# Mutating a minibinder against a Streptomyces DUF190 protein

The starting design was a 64-residue minibinder that sat against the strands of a DUF190 domain-containing protein from Streptomyces.

Target sequence: MSFHTREAVRLTVMLDDTDTWHHKPMCSEIVHRAHRAGLAGASIFHGMEGFGGRQVVHTTRLLSMADDLPVAVVVVDTEEHVEAFLPRLEELGIEGLITVEPVRVVCFGDERAPER

Starting binder: SLEELIKEKPGELGIYETKNSIIVDYYWKEGDKWKARQFEYDFSGNLISEAKSDEASEPFPKNL

The predicted pose of the binder on its target:
């Protein structure tokens, strides 16, 4: 078995979990648009806080029944696909931070799967 | 932990590197929904963040 790396970008859309578009959650609409645009995938992450060996904050959030933490929609795809997708995000009037950063994706198996 | 998730839940792994970290996503299915956990490690191997997703539209892209 071998592996290789491919260059890609990570698109991150920061939202409030109460943001809506036409009475539906904004994060869901972004995921729907990503799917229609043929992006490789999209995920909605809640509670994007750091912990590990440094600091673990024992907060009432772990015991809370309310979910008011920031939400991030994350997509990893080629730069070309992400750049072509940005207009679909612009149409939504998103007020949160949108970032695109380079990443290297680790791929296992045969030399390379065909590109989409 | 990531090791415990992999042992307990059949799933799919995605790995990618940012400028400052290594990110490991683990996706598994519960019913008709994909769930995910994301672990971020620095280049020394220390876990620096962890996040979860109760709704992922697709597993991490395996055919980029």
């Amino acid at each position: 078995m071998s592996f290789h790396t491919r260059e890609a970008v990570r698109l991150t859309v920061m939202l409030d979990d109460t943001d809506t578009w036409h009475h539906k959650p904004m994060c869901s609409e972004i995921v729907h648009r990503a799917h229609r645009a043929g992006l490789a995938g999209a995920s909605i992450f809640h509670g994007m806080e750091g912990f590990g060996g440094r600091q673990v904050v024992h907060t009432t959030r772990l015991l809370s029944m309310a979910d008011d933490l920031p939400v991030a929609v994350v997509v990893v795809d080629t730069e070309e696909h992400v750049e072509a997708f940005l207009p679909r995000l612009e149409e939504l009037g998103i007020e949160g931070l949108i970032t695109v950063e380079p990443v290297r994706v680790v791929c296992f198996g045969d030399e390379r799967a065909p590109e989409r | 932990s990531l090791e415990e998730l992999i042992k307990e839940k059949p799933g799919e792994l995605g790995i990618y590197e940012t400028k400052n970290s290594i990110i490991v996503d683990y996706y598994w299915k519960e019913g008709d929904k994909w769930k995910a956990r994301q672990f971020e490690y620095d280049f020394s191997g220390n876990l620096i963040s962890e996040a979860k997703s109760d709704e992922a539209s697709e597993p991490f892209p395996k055919n980029l």

Binder I15 and E17, in the first strand, made backbone hydrogen bonds with target V106 and R104. Binder K52, in the fourth strand, and the following loop residues E55 and S57 did likewise with target H46, I44 and A42. The binder's tail reached target V76 and V105.

All structures and binding effects here are model predictions, not experimental findings. Each variant was built from, and compared with, the best design so far.

## L64→Y

Introducing L64→Y brought a decline in predicted binding. The binder's terminal leucine had rested against target D77 and V105, its backbone hydrogen-bonded to target R6. The variant could not be placed reliably, perhaps because a tyrosine ring was too large for that spot.

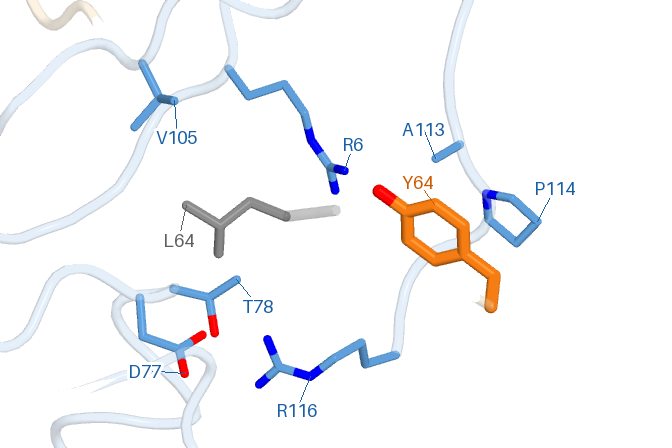
L64→Y overlaid on the earlier pose near target R6, D77 and V105, with the old side chain gray, the new one orange and target residues blue. The close-ups each come from a single predicted structure, whose polar contacts are dashed; a bond that most other predictions lack is treated as absent in the text.

## A56→L/N63→D

With A56→L/N63→D, the complex was expected to form less readily. In the binder's loop, A56 had only grazed target A42 and S43, while N63 lay against target R116. Aspartate might seem a good partner for arginine, but no dependable pose emerged, and the two mutations' effects could not be separated.

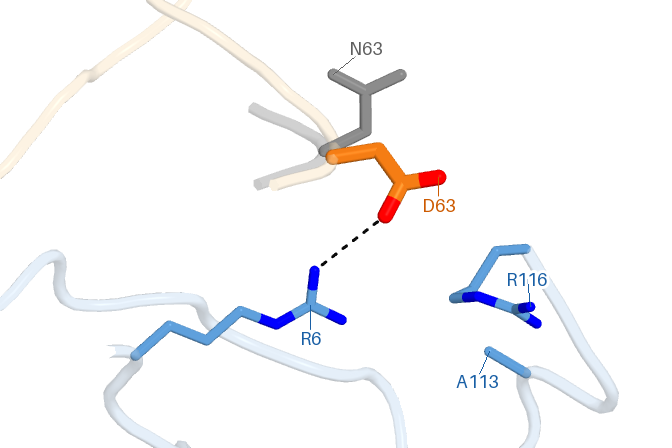
N63→D beside target R6, A113 and R116.

## K52→Y

The K52→Y variant was the stronger predicted binder and became the best design so far. Tyrosine kept lysine's backbone bond to target H46 and added side-chain contact with target H46 and M48. Binder E50 gained a backbone bond to target M48, binder Q38 a hydrogen bond to target R10, and binder A36 contact with target F45. The broad ring probably helped seat the paired strands.

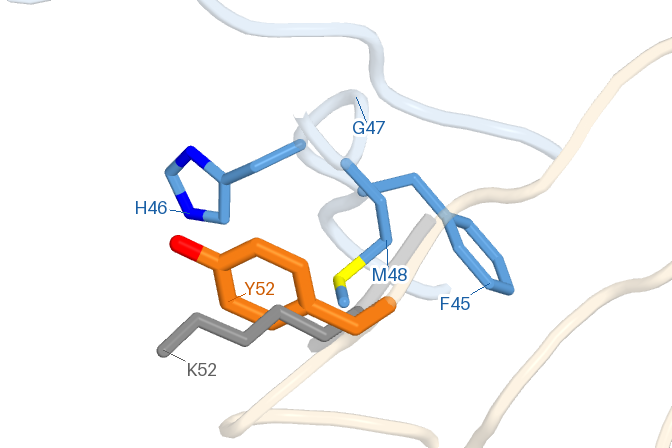
K52→Y with target F45, H46, G47 and M48.

## S53→W

Introducing S53→W lowered predicted binding. Serine, in the fourth strand, had touched target F45 and hydrogen-bonded to the backbone of target I44. Tryptophan gave up that bond and spread across target F45 through M48 and A72. The binder shifted, gaining salt bridges but losing the hydrogen bonds from its Q38 and E50. Extra surface apparently did not repay the disturbed fit.

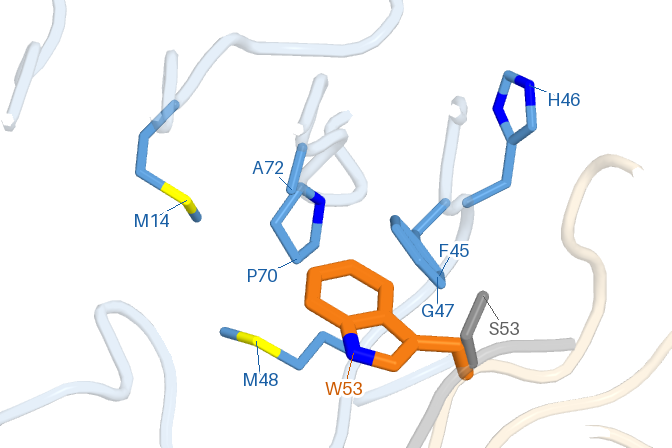
S53→W near target F45, H46, M48 and A72, with the old binder overlaid on the new pose.

## A51→Q/L64→A

With A51→Q/L64→A, the complex was predicted to form far less readily. Binder A51 had lain against target F45, and binder L64 against target D77. The variant's placement was uncertain. Crowding in the strand, lost leucine contact in the tail, or both could have been responsible.

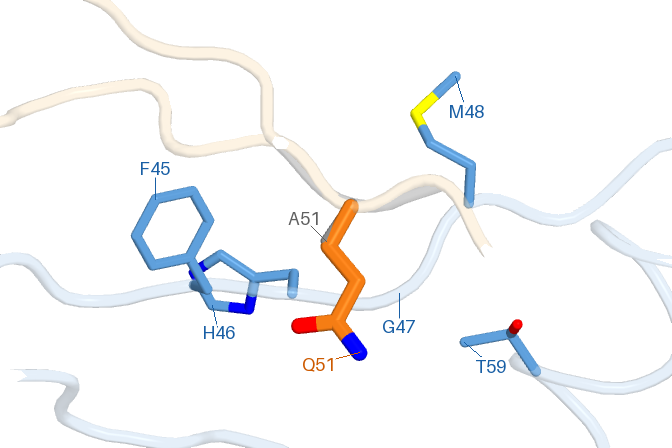
A51→Q overlaid on the earlier pose near target F45, H46 and M48.

## F60→N

The F60→N variant was the weaker binder in the model. This loop phenylalanine had covered target V76. Asparagine instead made a backbone bond with target A40, while binder Q38 and S57 lost hydrogen bonds. A small polar side chain was probably a poor cover for the hydrophobic valine.

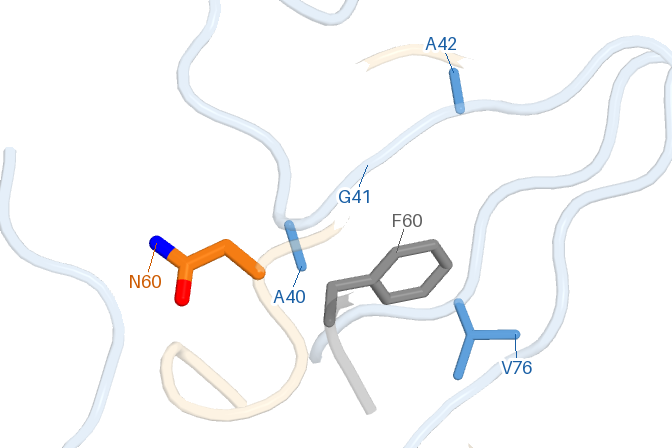
F60→N near target A40, G41, A42 and V76.

## Y52→Q

Introducing Y52→Q reduced computed binding. Glutamine preserved the backbone bond to target H46 but not the ring's contacts with target H46 and M48. The binder moved, and its Q38, E50 and S57 lost hydrogen bonds, suggesting that the ring had steadied more than its immediate surroundings.

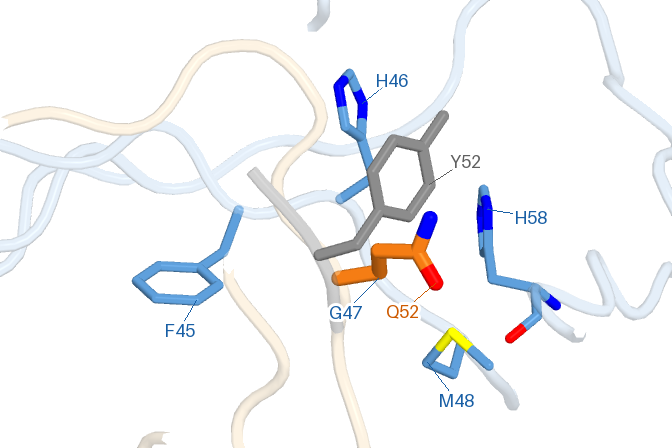
Y52→Q beside target F45, H46 and M48.

## I15→Y/Y52→L

With I15→Y/Y52→L, the complex was expected to form much less readily, and the model found no convincing arrangement. Binder I15 had nestled against target V106 and F108, and binder Y52 against target H46 and M48. Both paired strands were altered together, so neither mutation could be blamed alone.

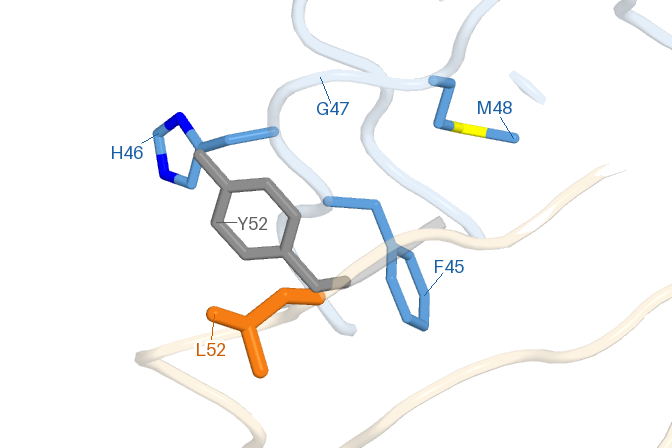
Y52→L near target F45, H46 and M48.

## S57→R

The S57→R variant was the weaker predicted binder. This loop serine had fitted against target G41 and A42 and hydrogen-bonded to target S43 through both backbone and side chain. Arginine exchanged all of that for contact with target V31, probably being too long for such a close fit.

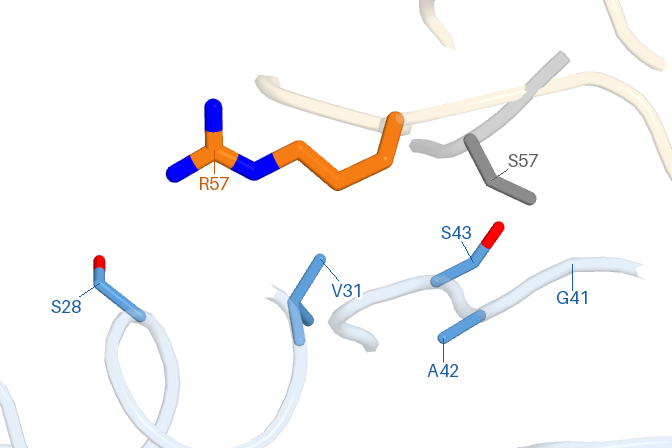
S57→R among target V31, G41, A42 and S43.

## E12→M

Introducing E12→M caused a large decline in predicted binding and left the pose unresolved. Binder E12, in the first strand, had made no consistent contact with the target, so the contacts did not explain this result.

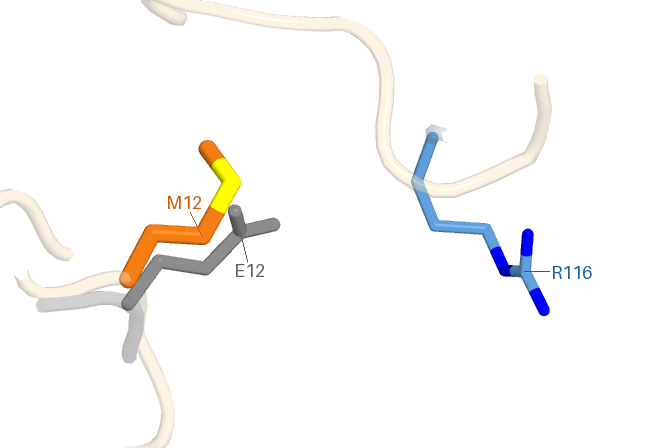
E12→M overlaid on the earlier pose, with target R116.

## Y16→I

With Y16→I, the complex was predicted to form more readily, and this variant became the best design so far, retaining Y52. In the first strand, tyrosine had touched target R10, V76, V103 and V105, whereas isoleucine touched only V103. The contacts alone did not explain the gain, though a β-branched, strand-favoring side chain may have fitted more comfortably.

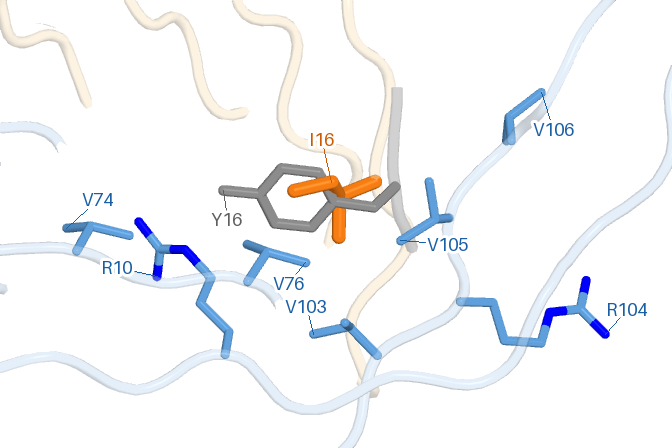
Y16→I among target R10, V76, V103 and V105.

## Y52→K

The Y52→K variant, which restored the original lysine, was the weaker binder in the model. Lysine kept the backbone bond to target H46 and reached target M48, but lost the ring's contact with H46. Binder T18 and R37 also let go of target V103 and M48, respectively. Again, a flexible chain seemed a poor substitute for the ring.

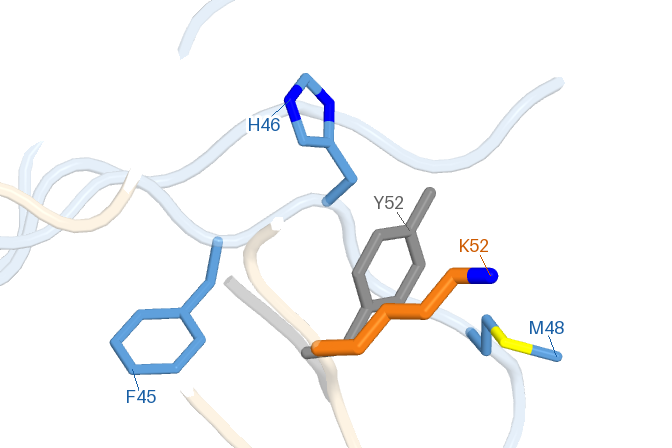
Y52→K beside target F45, H46 and M48.

## I16→F/S53→K

Introducing I16→F/S53→K sharply lowered predicted binding, with no trustworthy pose. Binder I16 had touched target V103, and binder S53 had hydrogen-bonded to target I44 beside F45. Both replacements were bulkier, and either could have crowded its site.

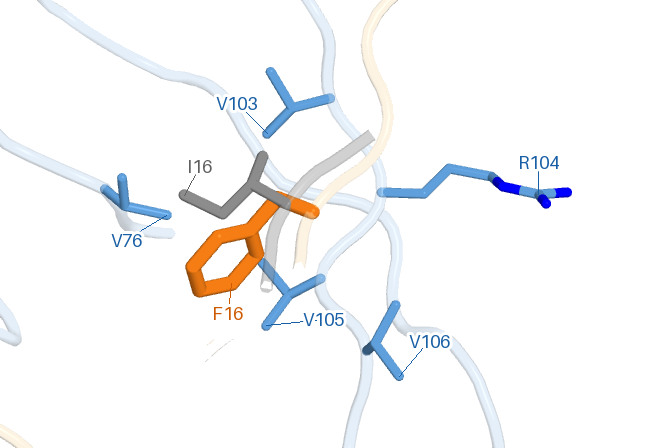
I16→F overlaid on the earlier pose near target V76, V103 and V105.

## Y52→V/S53→N

With Y52→V/S53→N, the complex was expected to form far less readily and could not be modelled with confidence. The mutations removed both the ring lying on target H46 and M48 and the serine bonded to target I44. Their separate costs remained unknown.

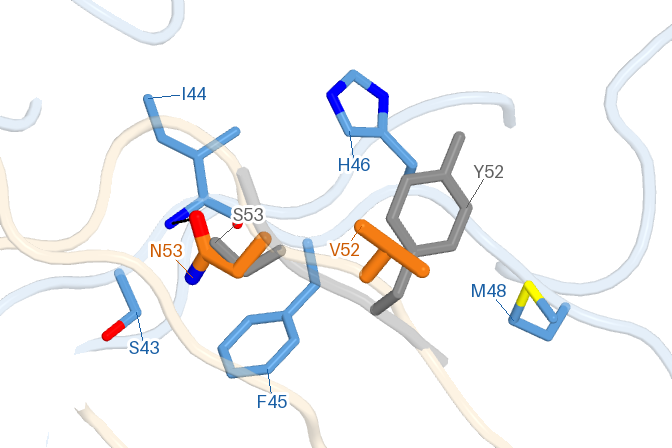
Y52→V/S53→N along target I44, F45, H46 and M48.

## S49→F/P61→W

The S49→F/P61→W variant was the stronger predicted binder and became the best design so far, retaining I16 and Y52. In the fourth strand, binder S49 had only brushed target E49, G50 and F51. Phenylalanine settled against target G47, whose lack of a side chain may have left room for a ring. At loop position 61, tryptophan made only glancing contact, as proline had.

Binder E40 gained a salt bridge with target R54, and binder S57 and F60 added contacts with target A42 and A40, although binder A51 lost target F51. Neither mutation was tested alone, so the credit belonged to the pair.

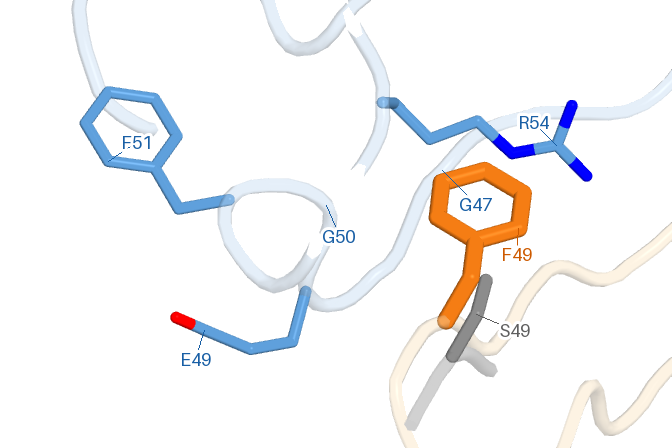
S49→F near target G47, E49, F51 and R54.

## E55→D

Introducing E55→D produced essentially no shift in predicted binding, and glutamate was retained. Both loop residues touched target I44 and bonded to it backbone to backbone, an interaction that a shorter side chain could plausibly leave intact.

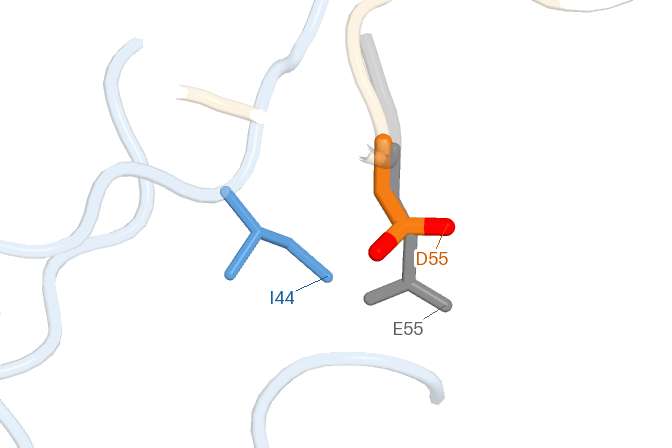
E55→D beside target I44.

## A36→F

With A36→F, the complex was predicted to form much less readily. Phenylalanine, in the third strand, still touched target F45 as alanine had. However, binder R37, S53 and S57 lost their contacts with target M48, F45 and G41, respectively. The larger ring probably wedged the surfaces apart.

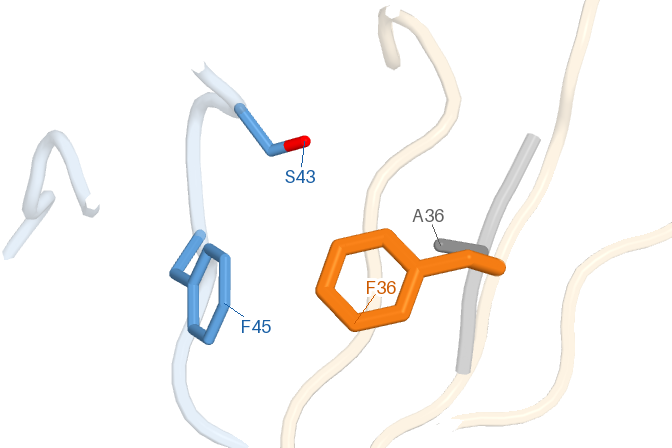
A36→F next to target S43 and F45.

## The resulting design

The best design overall carried Y16→I/S49→F/K52→Y/P61→W. Its predicted binding was far better than the starting design's, and its interface was modelled with confidence.

Final binder: SLEELIKEKPGELGIIETKNSIIVDYYWKEGDKWKARQFEYDFSGNLIFEAYSDEASEPFWKNL

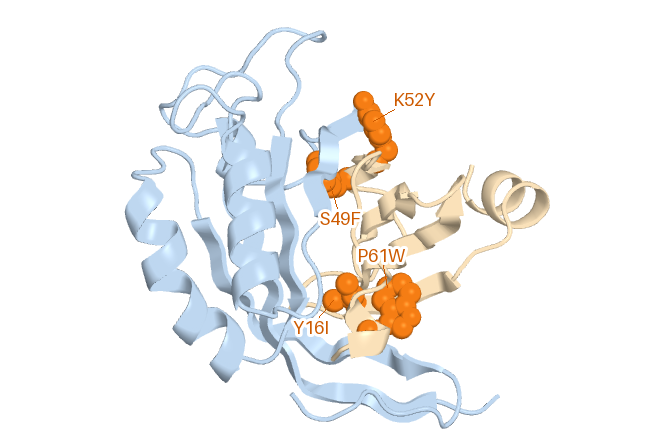
The whole final complex, with the target pale blue, the binder pale orange and side chains that differ from the start as orange spheres.

## What this target wants

The predictions favored backbone pairing along two target strands: binder I15 and E17 with target V106 and R104, and binder E50, Y52 and E55 with target M48, H46 and I44. Binder E17 and E40 added salt bridges to target R104 and R54.

Among binder side chains, they favored tyrosine at 52 over lysine or glutamine, and isoleucine at 16 over tyrosine. Phenylalanine at 60 and leucine at 64 supplied hydrophobic cover around target V76 and V105. F49 and W61 were supported only as a pair, and position 55 accepted either acidic residue.

The models also favored keeping binder A36 and S53 small beside target F45, and retaining the hydrogen-bonding serine at binder position 57. The changes to avoid were added bulk at those three positions, asparagine at 60, tyrosine at 64 and, for reasons the contacts did not reveal, methionine at 12.